Engineer: What surface does this 64-residue minibinder cover on its target, a carrier domain-containing protein from Corynebacterium?

The target sequence is MANDLTAQLQAHFSSGPAEESTSSAGDTYGELCQLIESVTGVNADDIERDKALADVDLRSLTMIELTVKAEEKFKVRLDEETVLGFSTVGDFVQYVEDHQ

The starting binder is NSSHLSKKEKIEIAEELISSIISEAMKLIKLAMKLGGERGRRLIKWIIGETIRLIAMIIEAVNN

Co-folded model of the target and the binder:
């Protein structure tokens, strides 16, 4: 009887009961990271939710290009006022998830 | 800091940067025109505003 199962259960317990707390990676967040990579060239694997949008080379015109692509991909409306209010990659992801 | 560049060299670099910005802005305006409607118009306004801001920053850098 291996104690490795106990350690895995403790990890699951700390992350909550059986819901999508482990979220299917590659949802909105993964897709947005791929879009950011396509626009900026920044490696999607280096992007974190808490990362500032300016720190992933999303300035000015590249932010607008990302916005156009994200509206098309996720079927949400992303006005300038809305996008300028985002501070981090996570803010962008949260908005998309909330308005799909 | 470009203190070792002449004013003429700064202007030449600025002209190249501004040309690149305008080229990119025109590409994005083309995409916005394909979207059309109010969404396309809002995007064009945003693109133009950012382009003007970038050019103003470059001109300021040439003069400092």
């Amino acid at each position: 009887m291996a104690n490795d199962l106990t350690a895995q259960l403790q990890a699951h317990f700390s992350s909550g009961p059986a819901e999508e707390s482990t979220s299917s990676a590659g949802d909105t967040y993964g897709e947005l990271c791929q879009l950011i990579e396509s626009v900026t060239g920044v490696n999607a694997d280096d992007i974190e939710r808490d990362k500032a949008l300016a720190d992933v080379d999303l300035r000015s015109l590249t932010m607008i290009e990302l916005t156009v692509k994200a509206e098309e991909k996720f079927k949400v409306r992303l006005d300038e006022e809305t996008v300028l209010g985002f501070s981090t990659v996570g803010d962008f992801v949260q908005y998309v998830e909330d308005h799909q | 800091n470009s203190s070792h560049l002449s004013k003429k060299e700064k202007i030449e670099i600025a002209e190249e940067l501004i040309s690149s910005i305008i080229s990119e802005a025109m590409k994005l305006i083309k995409l916005a025109m394909k979207l059309g409607g109010e969404r396309g118009r809002r995007l064009i306004k945003w693109i133009i505003g950012e382009t003007i801001r970038l050019i103003a920053m470059i001109i300021e850098a040439v003069n400092n």

Analyst: Two binder helices cover a largely helical patch running from target S60 to L84, where hydrophobic side chains lie among acidic ones. Every structure and effect on binding here is computed, not measured. Each mutant is compared with the template, the best design so far.

Engineer: In helix 2, binder W46 rests against target I64, T67, E80 and V83 and hydrogen-bonds to E80. How does W46K rank against the template?

Analyst: The template is predicted to bind far more strongly. The mutant cannot be placed reliably, probably because lysine, despite a charge that suits E80, lacks the ring's broad hydrophobic face.

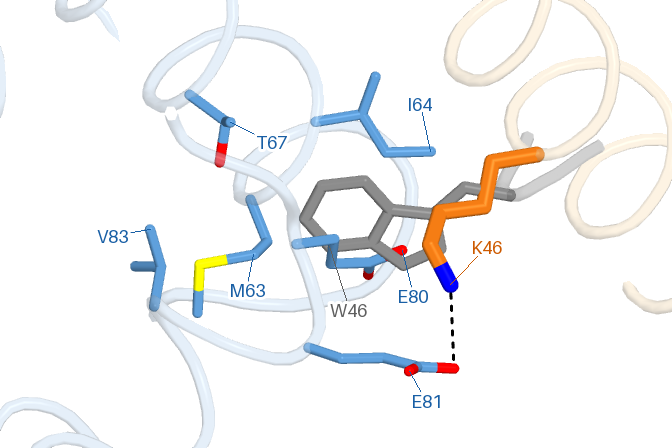
W46K near target I64, T67, E80 and V83, with the old side chain gray, the new one orange and target residues blue. Each close-up shows one of several predicted models, with close polar atoms joined by dashes; the text follows the consensus of the predictions, so the two can differ.

Engineer: In helix 1, binder I21 grazes target L61, while L28 lies against L61 and E65. How does I21F+L28M bind?

Analyst: Far more weakly, by prediction. No dependable complex emerges, so the contacts offer no explanation and neither substitution can be singled out.

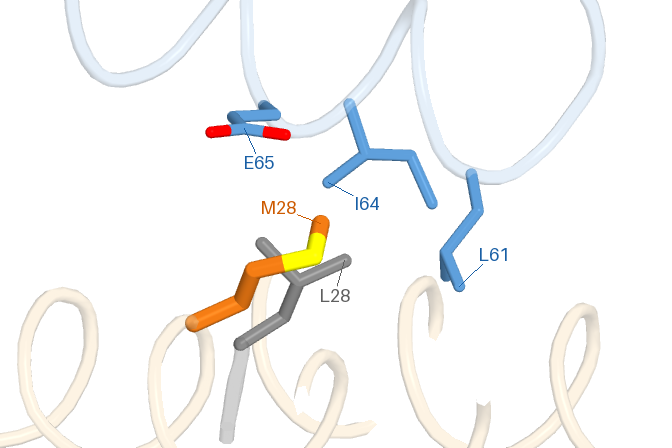
L28M beside target L61, I64 and E65.

Engineer: I21W+L54Q changes that grazing isoleucine and a helix 2 leucine touching target S60 and L61. Which way does binding move?

Analyst: It stays about flat in the prediction. W21 now meets S60 and L61, while Q54 makes no lasting contact and binder E24 moves off L61 and E65. The tryptophan may make up for the lost leucine.

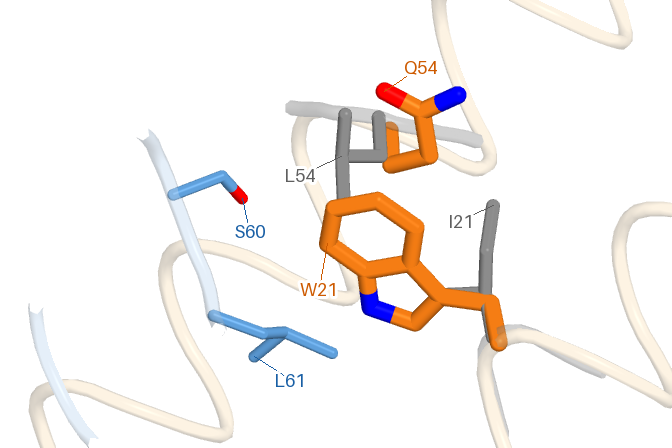
I21W+L54Q around target S60 and L61.

Engineer: Binder L28 touches target L61 and E65, and binder R42 forms a salt bridge with target D79. True or false: L28K+R42S would favor binding.

Analyst: False; it is predicted to disfavor binding heavily, leaving no trustworthy arrangement. Putting charge against hydrophobic L61 could be costly, as could losing the salt bridge.

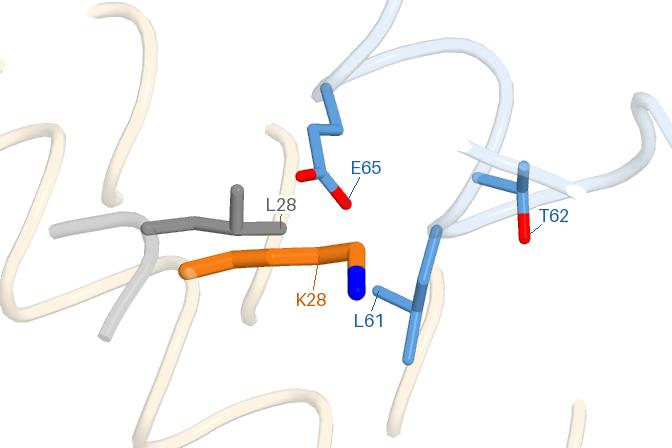
L28K near target L61, T62 and E65.

Engineer: L28I+W46V replaces the leucine on target L61 and the tryptophan spanning I64 to V83. Does it help or harm?

Analyst: It harms predicted binding severely, and the binder's placement becomes uncertain. Valine is probably too small to fill in for the ring, though the pair isolates neither substitution.

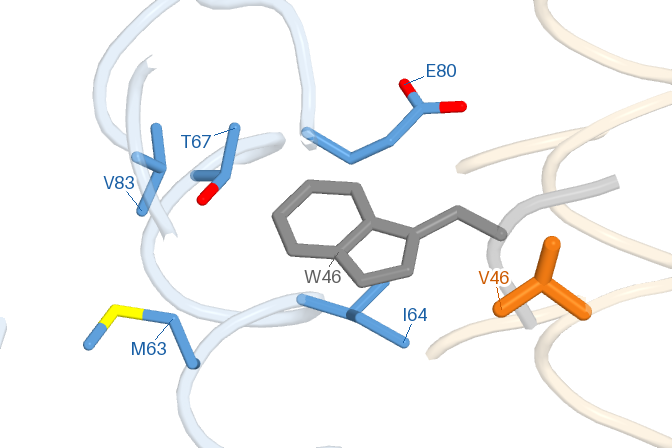
W46V among target I64, T67, E80 and V83.

Engineer: Take L28V alone, at that same contact with target L61 and E65. Tighter or looser?

Analyst: Neither; predicted affinity about matches the template, which stays. V28 trades L61 for I64 and keeps E65, which binder L31 now also reaches. The site apparently accommodates a smaller, branched hydrophobic residue.

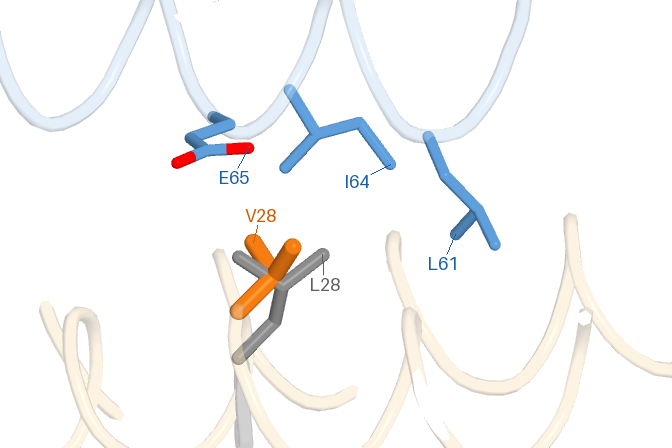
L28V with target L61, I64 and E65.

Engineer: Binder E24 touches target L61 near the like-charged E65, and W46 hydrogen-bonds to E80. Where does E24L+W46I rank?

Analyst: The template is expected to bind much more strongly, and the mutant has no reliable fit. Any benefit from removing the charge may be swamped by losing the tryptophan.

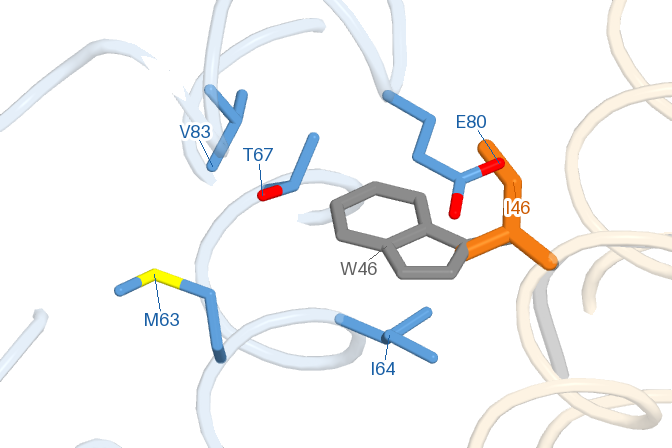
W46I, laid onto the template's pose, near target I64, T67, E80 and V83.

Engineer: Binder A25 brushes target L61. Binder E50, in helix 2, hydrogen-bonds to S60, touches I64 and sits near acidic E80. How does A25Q+E50I bind?

Analyst: More weakly, according to the prediction. Q25 still only brushes L61, and I50 lies against S60 and L61. Isoleucine cannot keep the hydrogen bond, which may outweigh relief from repulsion.

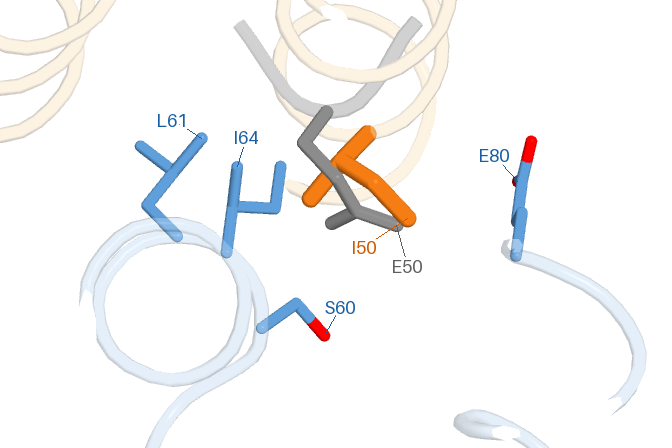
E50I near target S60, L61, I64 and E80.

Engineer: K45A+E50K changes a binder lysine with no persistent target contact and the glutamate bonded to S60. Where does binding go?

Analyst: Sharply downward in the prediction, with no credible complex. Lysine might seem suited to nearby E80, but it cannot accept a hydrogen bond as glutamate can, which may matter at S60.

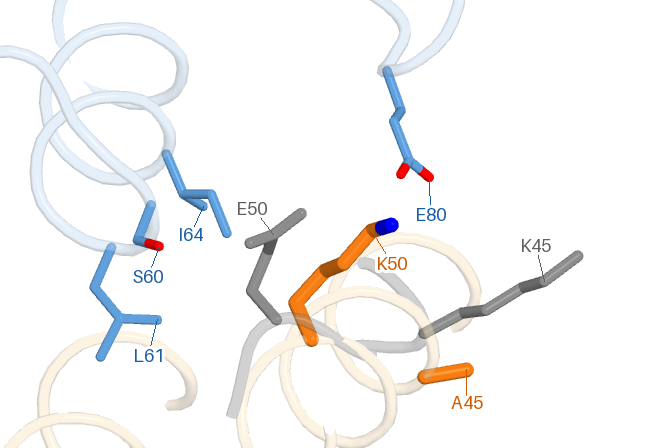
K45A+E50K, laid onto the template's pose, with target S60, I64 and E80.

Engineer: Binder L35, in helix 1, skims target V68, and E50 meets S60 and I64. True or false: L35V+E50L would favor binding.

Analyst: False; computed binding is far poorer and the placement unreliable. Losing the S60 hydrogen bond is again a plausible cause, although L35V may contribute.

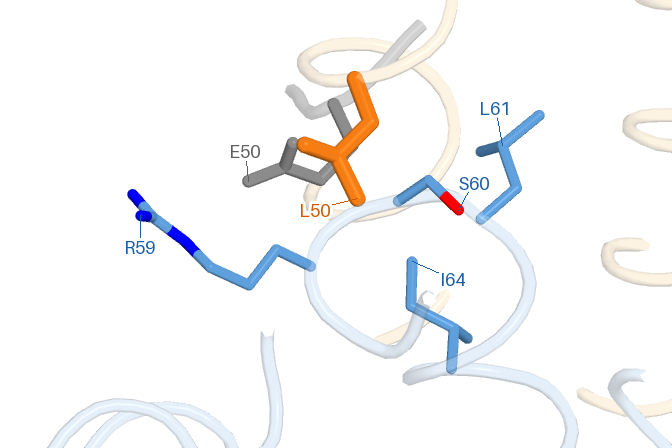
E50L beside target S60, L61 and I64.

Engineer: Does W46L alone, replacing the ring over target I64, T67, E80 and V83, help or harm?

Analyst: It does great harm to predicted binding, and no convincing complex forms. Hydrophobicity alone appears insufficient here: leucine offers neither the ring's area nor its hydrogen-bond donor.

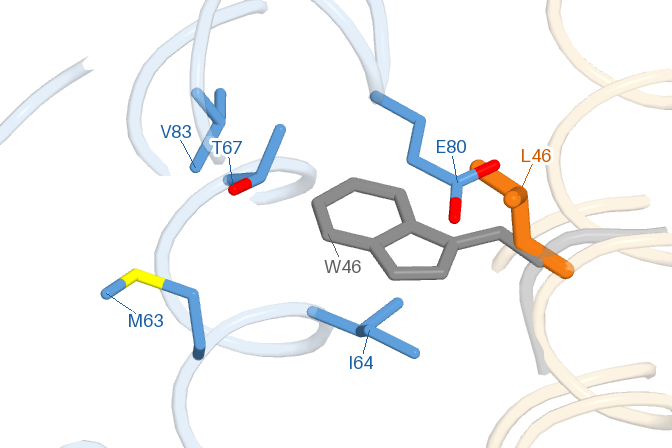
W46L, laid onto the template's pose, among target I64, T67, E80 and V83.

Engineer: Binder G49 has no regular target contact, while its neighbor E50 bonds to S60. Is G49E+E50K tighter or looser?

Analyst: Much looser, as modelled, with no dependable placement. Moving the acid back one position does not rescue E50K, suggesting that the glutamate's exact location matters.

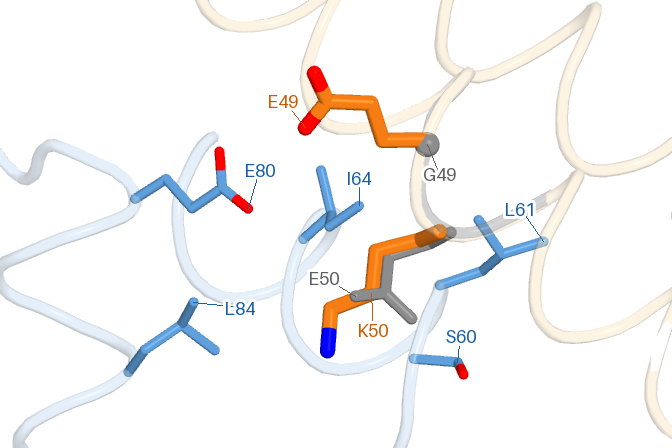
G49E+E50K, laid onto the template's pose, near target S60, I64 and E80.

Engineer: Binder E24 and L28 both touch target L61, with E24 near E65 and L28 against it. How does E24Q+L28I rank?

Analyst: The mutant is predicted to be stronger and becomes the template. Q24 keeps L61 without the like-charge pairing, and I28 adds I64 to L61 and E65. Binder K27 gains a salt bridge with E65, and W46 reaches target L84. Less repulsion and a snugger fit could both contribute, but their shares are unknown.

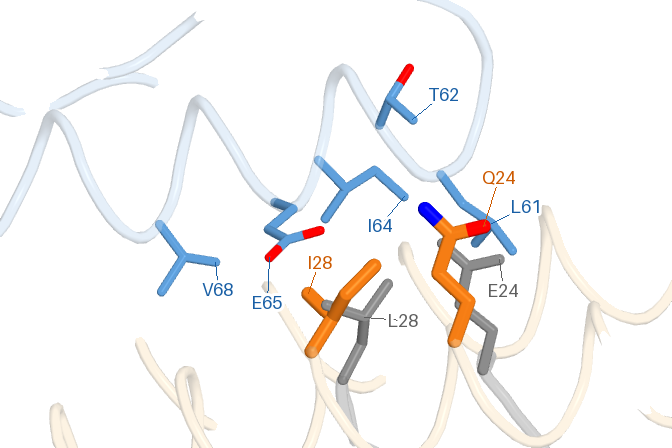
E24Q+L28I against target L61, I64 and E65.

Engineer: In this template, binder L35 skims target V68 and E71, and W46 covers I64, E80, V83 and L84. How does L35K+W46L bind?

Analyst: Its predicted binding is weaker. K35 rests on V68 and forms salt bridges with E71 and E72, and binder E50 settles against S60, but L46 retains only E80, without the hydrogen bond. The new salt bridges seemingly cannot repay the missing ring.

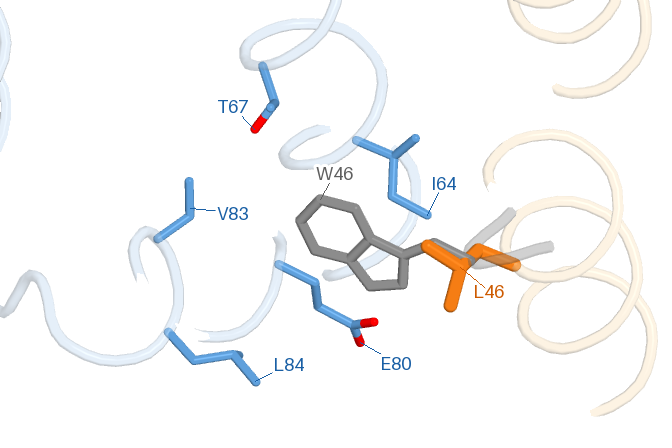
W46L near target I64, E80, V83 and L84.

Engineer: Binder I47, in helix 2, leans on target I64. Which way does I47L move binding?

Analyst: Steeply upward in the prediction, making this mutant the template. L47 still touches I64, so the contact changes are elsewhere: binder A32 meets V68, L35 meets E71 and E72, and R39 loses its salt bridge with E71. Leucine's different branching may let helix 1 seat more closely.

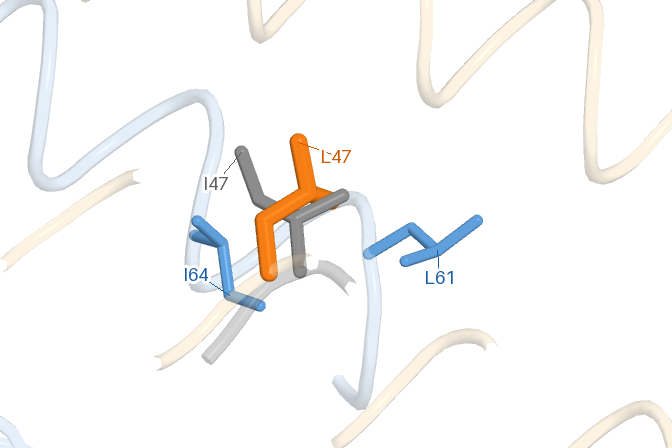
I47L beside target L61 and I64.

Engineer: Binder R42 now lies against the like-charged target R77 and bridges to D79, while W46 spans I64 to L84. True or false: R42N+W46M would favor binding.

Analyst: False; predicted binding falls drastically, with no reliable complex, so the template stands. Flexible methionine probably cannot replace the flat ring, and asparagine cannot form the salt bridge.

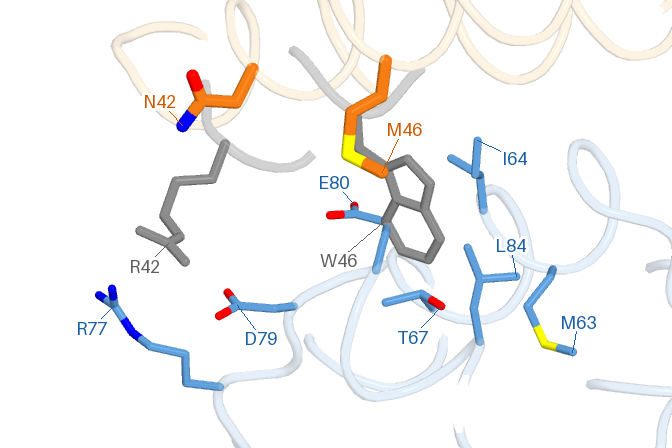
R42N+W46M near target I64, R77, D79, E80 and L84.

Engineer: Which design is best overall?

Analyst: The one carrying E24Q+L28I+I47L. It is predicted to bind far better than the start, with a confidently modelled interface.

Its sequence is NSSHLSKKEKIEIAEELISSIISQAMKIIKLAMKLGGERGRRLIKWLIGETIRLIAMIIEAVNN

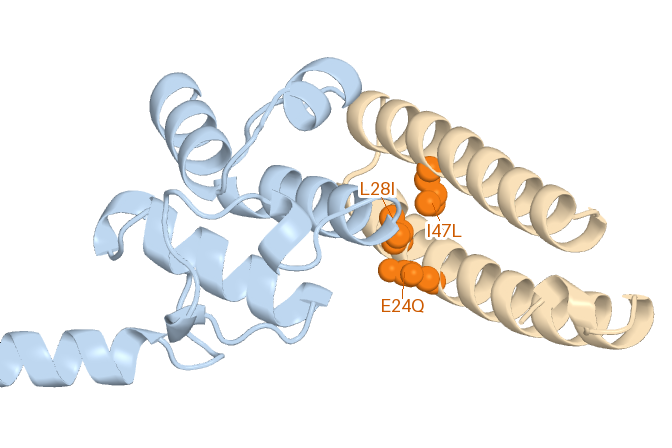
The final complex, with the target pale blue, the binder pale orange and side chains differing from the start as orange spheres.

Engineer: So what does this target want from a binder?

Analyst: The predictions favor tryptophan at binder position 46, covering target I64, T67, V83 and L84 and hydrogen-bonding to E80. They favor glutamate at 50 for target S60, though it was only ever replaced alongside another substitution. Along the hydrophobic strip of target L61, I64 and V68, they favor leucine over isoleucine at 47 and a branched hydrophobic residue at 28, supported by binder A32, L35, L43 and L54. At the edges, the favored design has neutral Q24, with binder K27 paired to target E65 and R42 to D79, although those contributions are not isolated.

The predictions argue against swapping W46 for lysine or an aliphatic residue, against lysine or hydrophobic residues at 50, and against counting on extra salt bridges to replace the tryptophan's packing.